The target is an MPN domain-containing protein from unclassified Candidatus Micrarchaeota.

Target sequence: MHEVYLHHNALQKAEKHFLKQAESRLEAMGLLSGQILSWKGQAYTVVNDYLTSENNATSVSVRFTRQAFSELAKQYHSSPRQIIIGWMHSHPGYGCFLSSTDLATQAKYFTEPFHVALVADPLKKEKGRMLLRAFKTTGPDSYRETSYAVIQKK

Starting binder sequence: QSFERFDEDNRARSIFLLFRINVDGLTPEQKERFLEEFLEVLRRNGYSEDLIEAFIELVDELFEEWE

Predicted starting complex, target first:
Amino acid sequence: MHEVYLHHNALQKAEKHFLKQAESRLEAMGLLSGQILSWKGQAYTVVNDYLTSENNATSVSVRFTRQAFSELAKQYHSSPRQIIIGWMHSHPGYGCFLSSTDLATQAKYFTEPFHVALVADPLKKEKGRMLLRAFKTTGPDSYRETSYAVIQKK
Amino acid sequence: QSFERFDEDNRARSIFLLFRINVDGLTPEQKERFLEEFLEVLRRNGYSEDLIEAFIELVDELFEEWE
Repeated sequence: MHEVYLHHNALQKAEKHFLKQAESRLEAMGLLSGQILSWKGQAYTVVNDYLTSENNATSVSVRFTRQAFSELAKQYHSSPRQIIIGWMHSHPGYGCFLSSTDLATQAKYFTEPFHVALVADPLKKEKGRMLLRAFKTTGPDSYRETSYAVIQKK
Repeated sequence: QSFERFDEDNRARSIFLLFRINVDGLTPEQKERFLEEFLEVLRRNGYSEDLIEAFIELVDELFEEWE
């Protein structure tokens, strides 16, 4: 049982974006949409999608296009539990952690207990995959690693 | 299996998060213009009036903080 289940398509979208921006030595970021589910009284999240614009470098100050918002709107009636469950960003070449800037971002925008921060290093690999860690904040200056698994579309 | 009753509140909060991220650093006048555009997008995409009202309540609280 993991706290986070990440659909492979969302990971693929994020990886493509992170690699493209790394060509210019830029960090990249986007929002994670998905659902909160329960199994035997324990809550977990499923990340269904990665939403971004190309100009999201090092901050959460993200200008979403009407296309990104329209995608969330289309999910309104077909999947009423579709919500923003966190964010994901890249550290190209310097590993996975939450910086002080990342912690401030989490404290400012991602304040619910279910919100996660995923950090990838697209220039590093672990067991044949992009280095990836999931985190949850435990206070204004503290955080912990949380468990995740990558799942395929049915 | 129990589901928490997050869906309506969390959808309004998710919409509010999208709004807040996009208006951070704008002047009050720019924030009001963006809000009008944002509400139009919500209505065109079929969001219920109840959800829009919940979102507006969150925005009103934010504007009070900006004073």

All structures and outcomes described here come from computational predictions, not from measurements.

## Mutant 1

The binder mutations p.Phe3Gln and p.Ile15Thr replace a strand residue that grazes target Leu37, Ser38 and Arg81, and a first-helix residue with no steady contact. Predicted binding is essentially unchanged, and the starting design is retained. Gln3 and Thr15 only brush target Arg81 and Tyr76, respectively, suggesting that little packing is lost or gained.

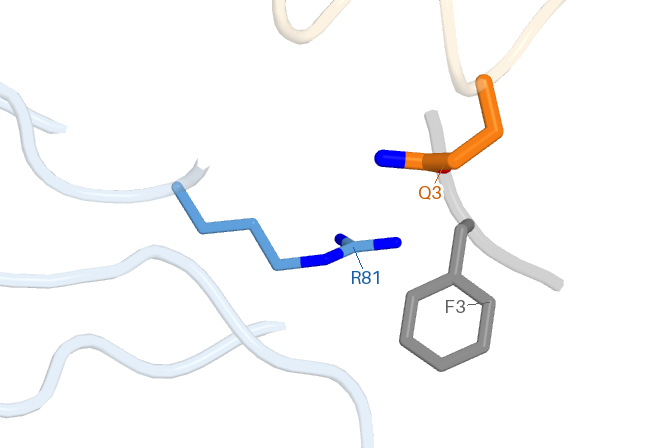
Mutation p.Phe3Gln near target Arg81, with the old binder overlaid on the new pose (old side chain gray, new orange, target residues blue). Each close-up shows one of several predicted models, with close polar atoms joined by dashes; only those that persist from model to model count as bonds in the text.

## Mutant 2

Here p.Phe6Tyr alters a loop residue without a steady partner, and p.Leu42Val shortens a second-helix residue that skims target Phe69. With predicted binding about the same, neither is kept. Tyr6 rests against target Arg81 and Ile83 while Val42 loses contact, to no evident net effect.

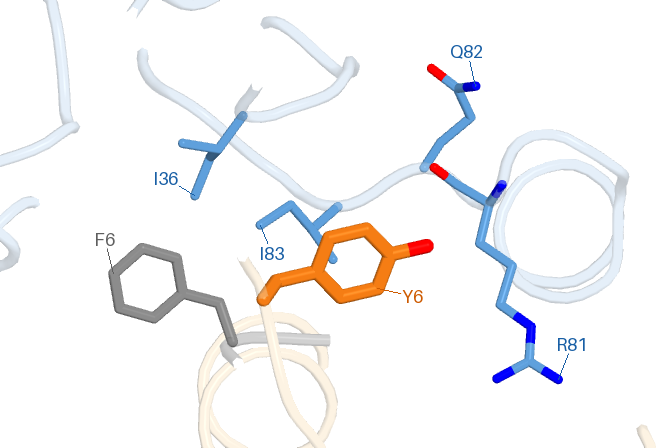
Mutation p.Phe6Tyr beside target Ile36, Arg81, Gln82 and Ile83.

## Mutant 3

The strand mutation p.Glu4Gln, at a site without steady contacts, accompanies p.Arg11Lys in the first helix, where arginine lies against target Tyr76 and Pro80 and hydrogen-bonds to the latter's backbone. Predicted binding is effectively unchanged, so both are dropped. Lys11 still meets target Tyr76 and bonds to the Gln82 backbone, probably standing in for arginine.

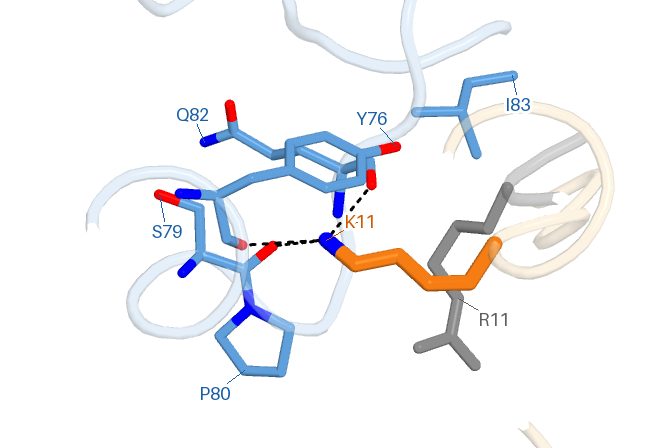
Mutation p.Arg11Lys with target Tyr76, Pro80 and Gln82.

## Mutant 4

Both helices change with p.Asn10Leu and p.Phe38Trp. Asn10 touches target Ile83 and Phe114, and Phe38 touches target Phe69. Predicted binding is greatly improved, making this the best design so far. Leu10 settles against target Ile36 and Phe114, while Trp38 spans target Phe69 and Ala73. Better hydrophobic coverage is a likely cause, although neither mutation can be credited alone.

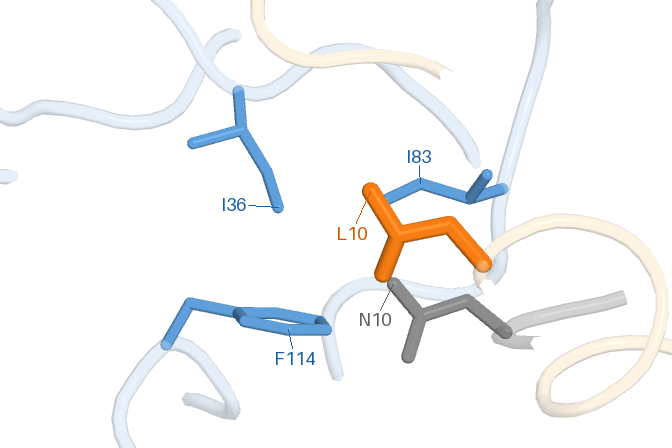
Mutation p.Asn10Leu among target Ile36, Ile83 and Phe114.

## Mutant 5

Next, p.Leu10Trp enlarges the residue facing target Ile36 and Phe114, and p.Asp24Glu lengthens a loop residue that forms a salt bridge with target Lys108 and a hydrogen bond with Tyr109. The pair is predicted to destabilize the complex strongly. Trp10 meets target Ile83, Glu112 and Phe114, and Glu24 keeps both polar links while adding a backbone hydrogen bond to target Arg63. Either larger residue may fit poorly, but the contacts offer no clear explanation.

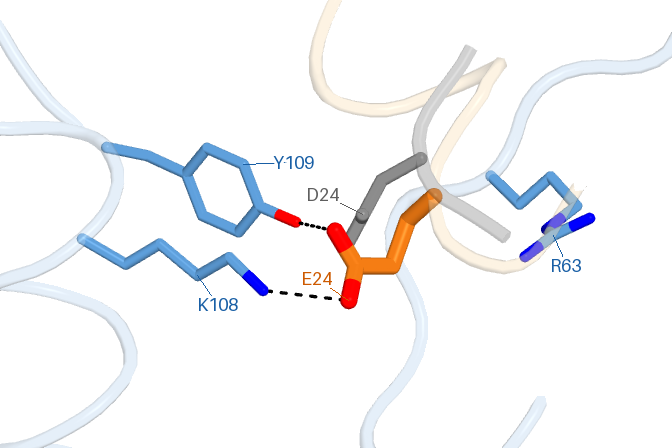
Mutation p.Asp24Glu with target Arg63, Lys108 and Tyr109.

## Mutant 6

The mutations p.Arg13Tyr, p.Asp24Asn and p.Glu37Leu, in the first helix, loop and second helix, replace the salt-bridge partners of target Glu112, Lys108 and Arg66, respectively. Predicted binding is sharply reduced. The binder can no longer be placed reliably, plausibly because these complementary charges vanish together.

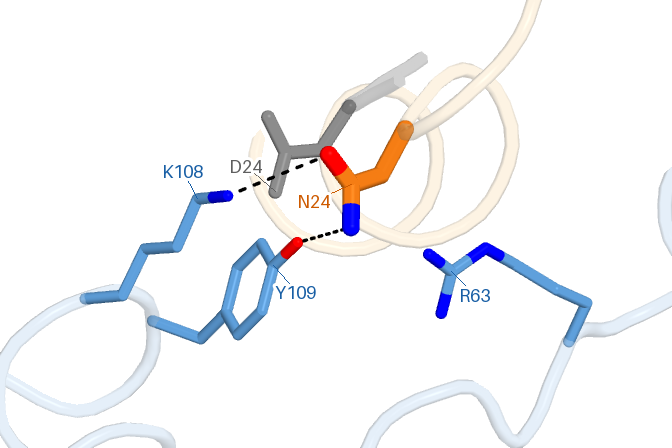
Mutation p.Asp24Asn with target Arg63, Lys108 and Tyr109.

## Mutant 7

This mutant combines p.Arg11Thr and p.Glu37Trp. Arg11 now hydrogen-bonds to the target backbone at Tyr76, Ser79, Pro80 and Gln82, while Glu37 pairs with target Arg66. The changes are predicted to destabilize the complex. Thr11 engages target Arg81 instead, and Trp37 leans on target Arg66 and Phe69. These contacts probably cannot replace the lost backbone bonds and salt bridge.

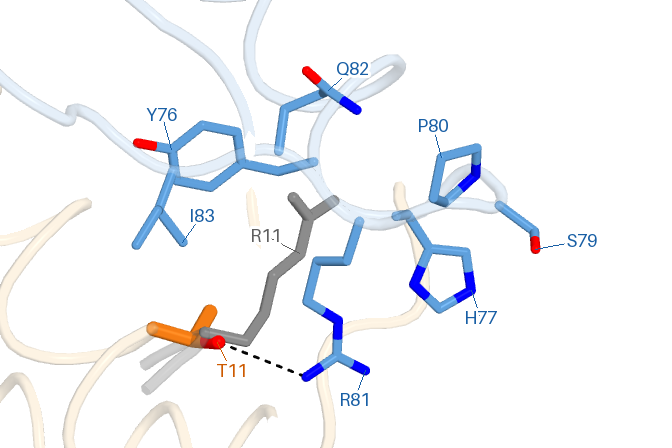
Mutation p.Arg11Thr near target Tyr76 and Ser79 through Ile83.

## Mutant 8

In the strand, p.Glu4Asp shortens a residue now contacting target Gln35, Leu37 and Arg81. In the first helix, p.Leu18Ile reshapes one touching target Leu31, Leu72 and Tyr76. Predicted binding is about unchanged, and neither is retained. Asp4 keeps the same partners and Ile18 meets target Leu72 and Ile84, so conserving charge and hydrophobicity apparently suffices here.

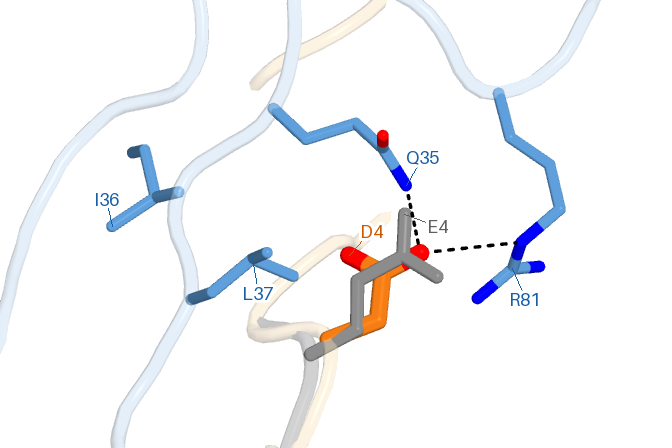
Mutation p.Glu4Asp with target Gln35, Leu37 and Arg81.

## Mutant 9

The single mutation p.Val41Phe replaces a second-helix valine that scarcely reaches target Ser70 and Ala73. It is predicted to stabilize the complex and joins the best design so far. Phe41 sits against target Ala73, suggesting that the ring closes a gap left by valine.

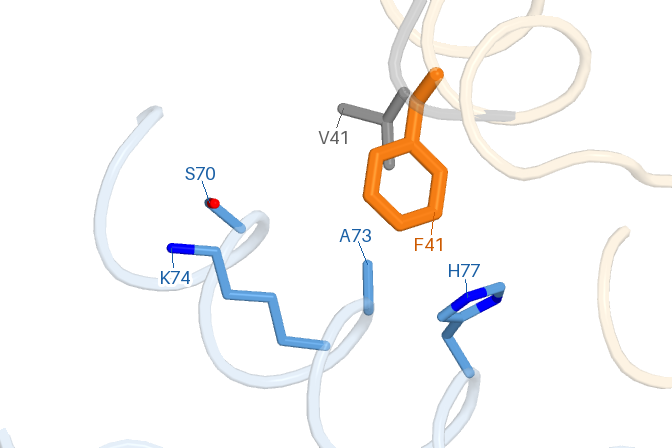
Mutation p.Val41Phe facing target Ser70, Ala73, Lys74 and His77.

## Mutant 10

Late in the first helix, p.Ile21His replaces a side chain nestled against target Leu31 and Tyr109. Predicted binding is greatly reduced. His21 bonds to the backbone of target Val62 and touches Phe64, but this probably fails to repay the cost of placing a polar ring in hydrophobic surroundings.

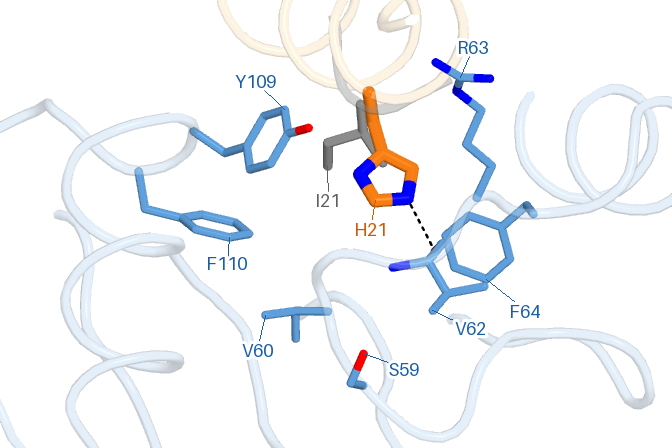
Mutation p.Ile21His among target Val62, Phe64 and Tyr109.

## Mutant 11

Here p.Phe3Tyr, p.Arg20Pro and p.Phe41Arg come together. The Phe3 backbone pairs with target Ser38, first-helix Arg20 lies along target Lys108 and Tyr109, and Phe41 covers target Ala73. The combination is predicted to destabilize the complex severely. No dependable binding arrangement emerges, so the cause is uncertain: proline may distort the helix, and arginine may suit the nonpolar contact poorly.

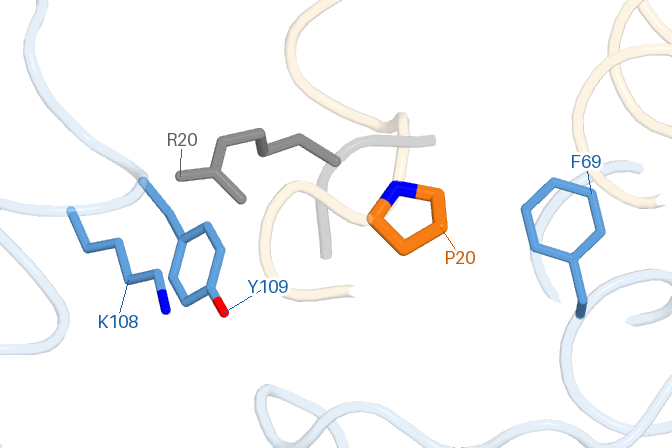
Mutation p.Arg20Pro overlaid on the earlier design's pose, near target Phe69, Lys108 and Tyr109.

## Mutant 12

The mutation p.Glu4Ala removes the salt-bridge partner of target Arg81, while p.Ser14Asp replaces a first-helix serine tucked against target Tyr76, Ile83 and Ile84 and bonded to the Ile84 backbone. Predicted binding is much reduced. Ala4 makes only glancing contacts, whereas Asp14 keeps serine's partners and adds a hydrogen bond to target Tyr76. Burying a charge, losing the salt bridge, or both may be responsible.

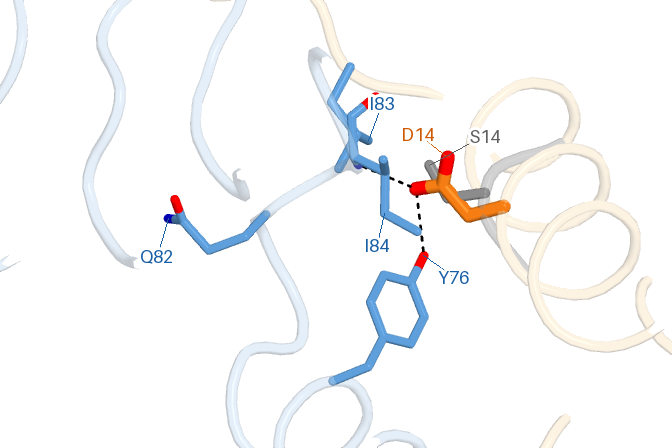
Mutation p.Ser14Asp beside target Tyr76, Ile83 and Ile84.

## Mutant 13

Now p.Glu4Asp returns alongside p.Leu10Ala and p.Leu26Arg. Glu4 contacts target Gln35, Leu37 and Arg81, Leu10 touches target Phe114, and loop residue Leu26 has no steady partner. The set is predicted to destabilize the complex greatly. The binder shifts, its strand loses backbone pairing with the target, and the new side chains make only faint contact. Because aspartate was tolerated earlier, the leucine replacements are likelier causes.

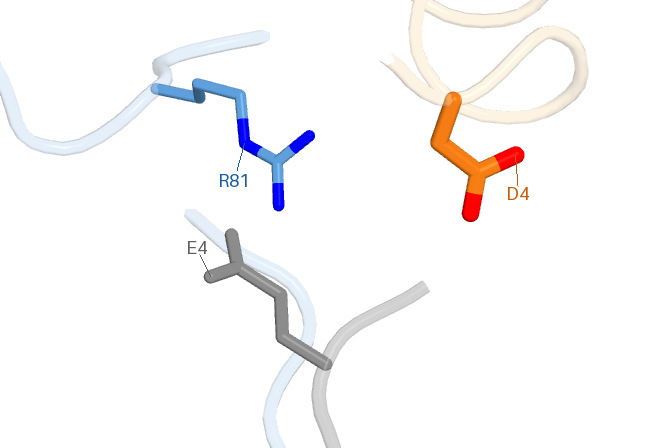
Mutation p.Glu4Asp near target Arg81, with the old binder overlaid on the new pose.

## Mutant 14

Three aromatic residues change through p.Phe6Lys, p.Phe41Ala and p.Tyr47Phe. Phe6 now rests on target Arg81 and Ile83, Phe41 on target Ala73, and loop residue Tyr47 hydrogen-bonds to target His77. Predicted binding is strongly reduced. In a shifted pose, Lys6 has no steady partner, Ala41 meets target Phe69, and Phe47 meets target Ala73 and Tyr76. The missing rings and hydroxyl could each contribute.

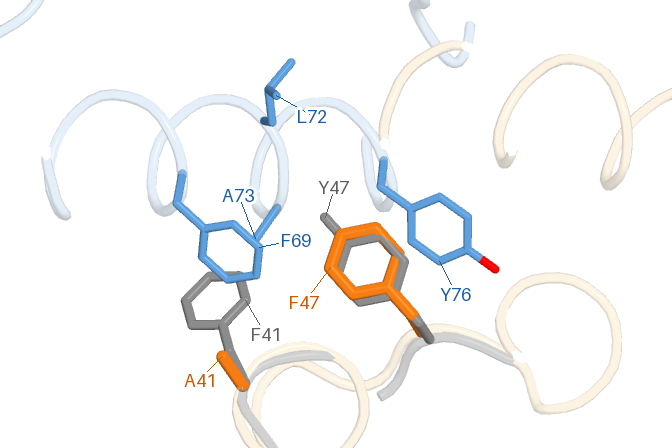
Mutations p.Tyr47Phe and p.Phe41Ala near target Phe69, Ala73 and Tyr76, with the old binder overlaid on the new pose.

## Mutant 15

With p.Ile15Phe and p.Arg33Glu, a residue now touching target Tyr76 becomes aromatic and a second-helix residue without steady contacts reverses charge. Predicted binding is improved, and both enter the best design so far. Phe15 stays against target Tyr76, and Glu33 just reaches target Arg66. Aromatic packing, a more compatible charge, or both may account for the gain.

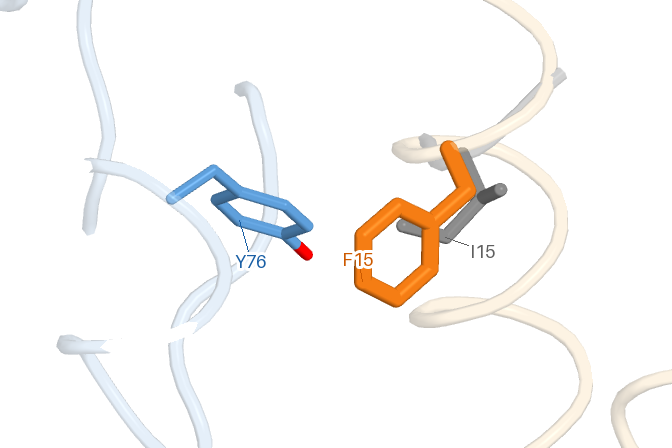
Mutation p.Ile15Phe beside target Tyr76.

## Mutant 16

On its own, p.Arg11Ser shortens the side chain that hydrogen-bonds to the target backbone at Tyr76, His77, Ser79 and Gln82. It is predicted to destabilize the complex severely. Ser11 retains only packing against target Tyr76, the binder moves, and several strand contacts disappear. Together with the lysine and threonine mutants, this suggests a need for a long, positively charged hydrogen-bond donor.

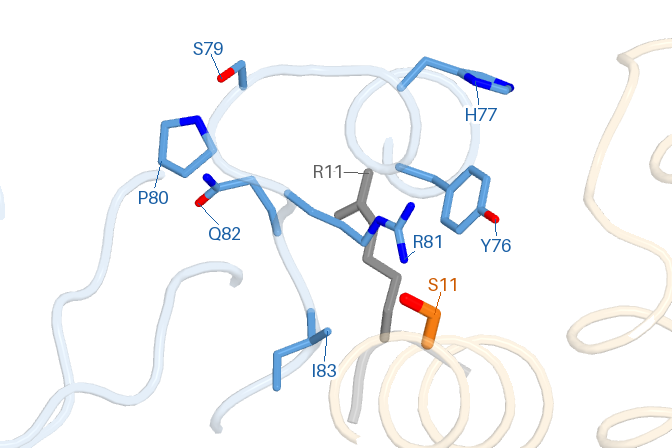
Mutation p.Arg11Ser with target Tyr76, His77, Ser79 and Gln82.

## Mutant 17

This mutant carries p.Ile21Met, p.Phe34Thr and p.Glu67Gln. Ile21 contacts target Leu31, Phe64 and Tyr109, second-helix Phe34 touches target Arg66 and Phe69, and terminal Glu67 has no steady partner. The mutations are predicted to stabilize the complex and are all kept. Met21 lies among target Phe64, Phe69 and Tyr109, Thr34 hydrogen-bonds to target Arg66, and Gln67 remains free. Flexible nonpolar packing or the new hydrogen bond may help, but their effects cannot be separated.

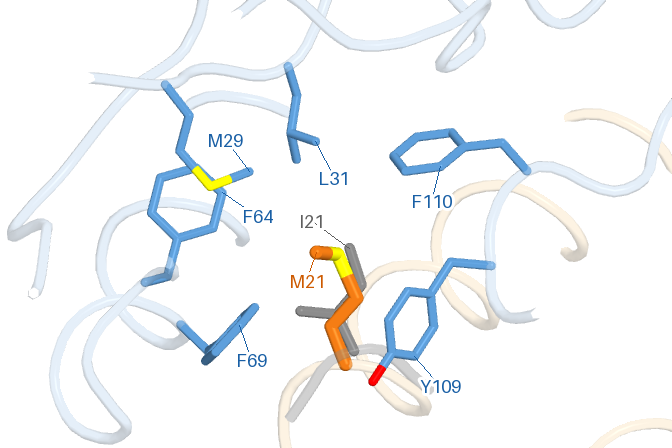
Mutation p.Ile21Met among target Leu31, Phe64, Phe69 and Tyr109.

## The resulting design

Mutant 17 is the best design overall, with predicted binding greatly improved over the start. It carries p.Asn10Leu, p.Ile15Phe, p.Ile21Met, p.Arg33Glu, p.Phe34Thr, p.Phe38Trp, p.Val41Phe and p.Glu67Gln.

Final binder sequence: QSFERFDEDLRARSFFLLFRMNVDGLTPEQKEETLEEWLEFLRRNGYSEDLIEAFIELVDELFEEWQ

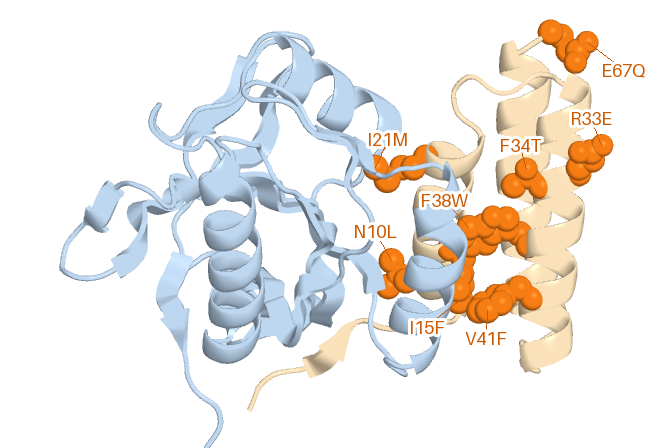
The final complex, with the target pale blue, the binder pale orange and side chains that differ from the start as orange spheres.

The predictions favor a binder whose first helix presents nonpolar side chains at positions 10, 17, 18 and 21 to the target's hydrophobic surface, including Leu31, Phe64, Ile84 and Phe114. Leucine suits position 10, and methionine or isoleucine suits 21. A long, basic residue at binder position 11 reaches the target backbone between Tyr76 and Gln82, while a small, neutral serine at 14 bonds to target Ile84. Phenylalanine at 41 is favored against target Ala73, as are aromatic residues at 15 and 38, though those were tested only in combination.

Around this core, the favored designs pair their strand with target Ile36 and Ser38, and match binder Glu4, Arg13 and Asp24 to target Arg81, Glu112 and Lys108. The predictions argue most directly against serine at 11 and histidine at 21. Less conclusively, they disfavor very small or very bulky residues at 10, a negative charge at 14, proline within the first helix, and the removal of several salt bridges at once.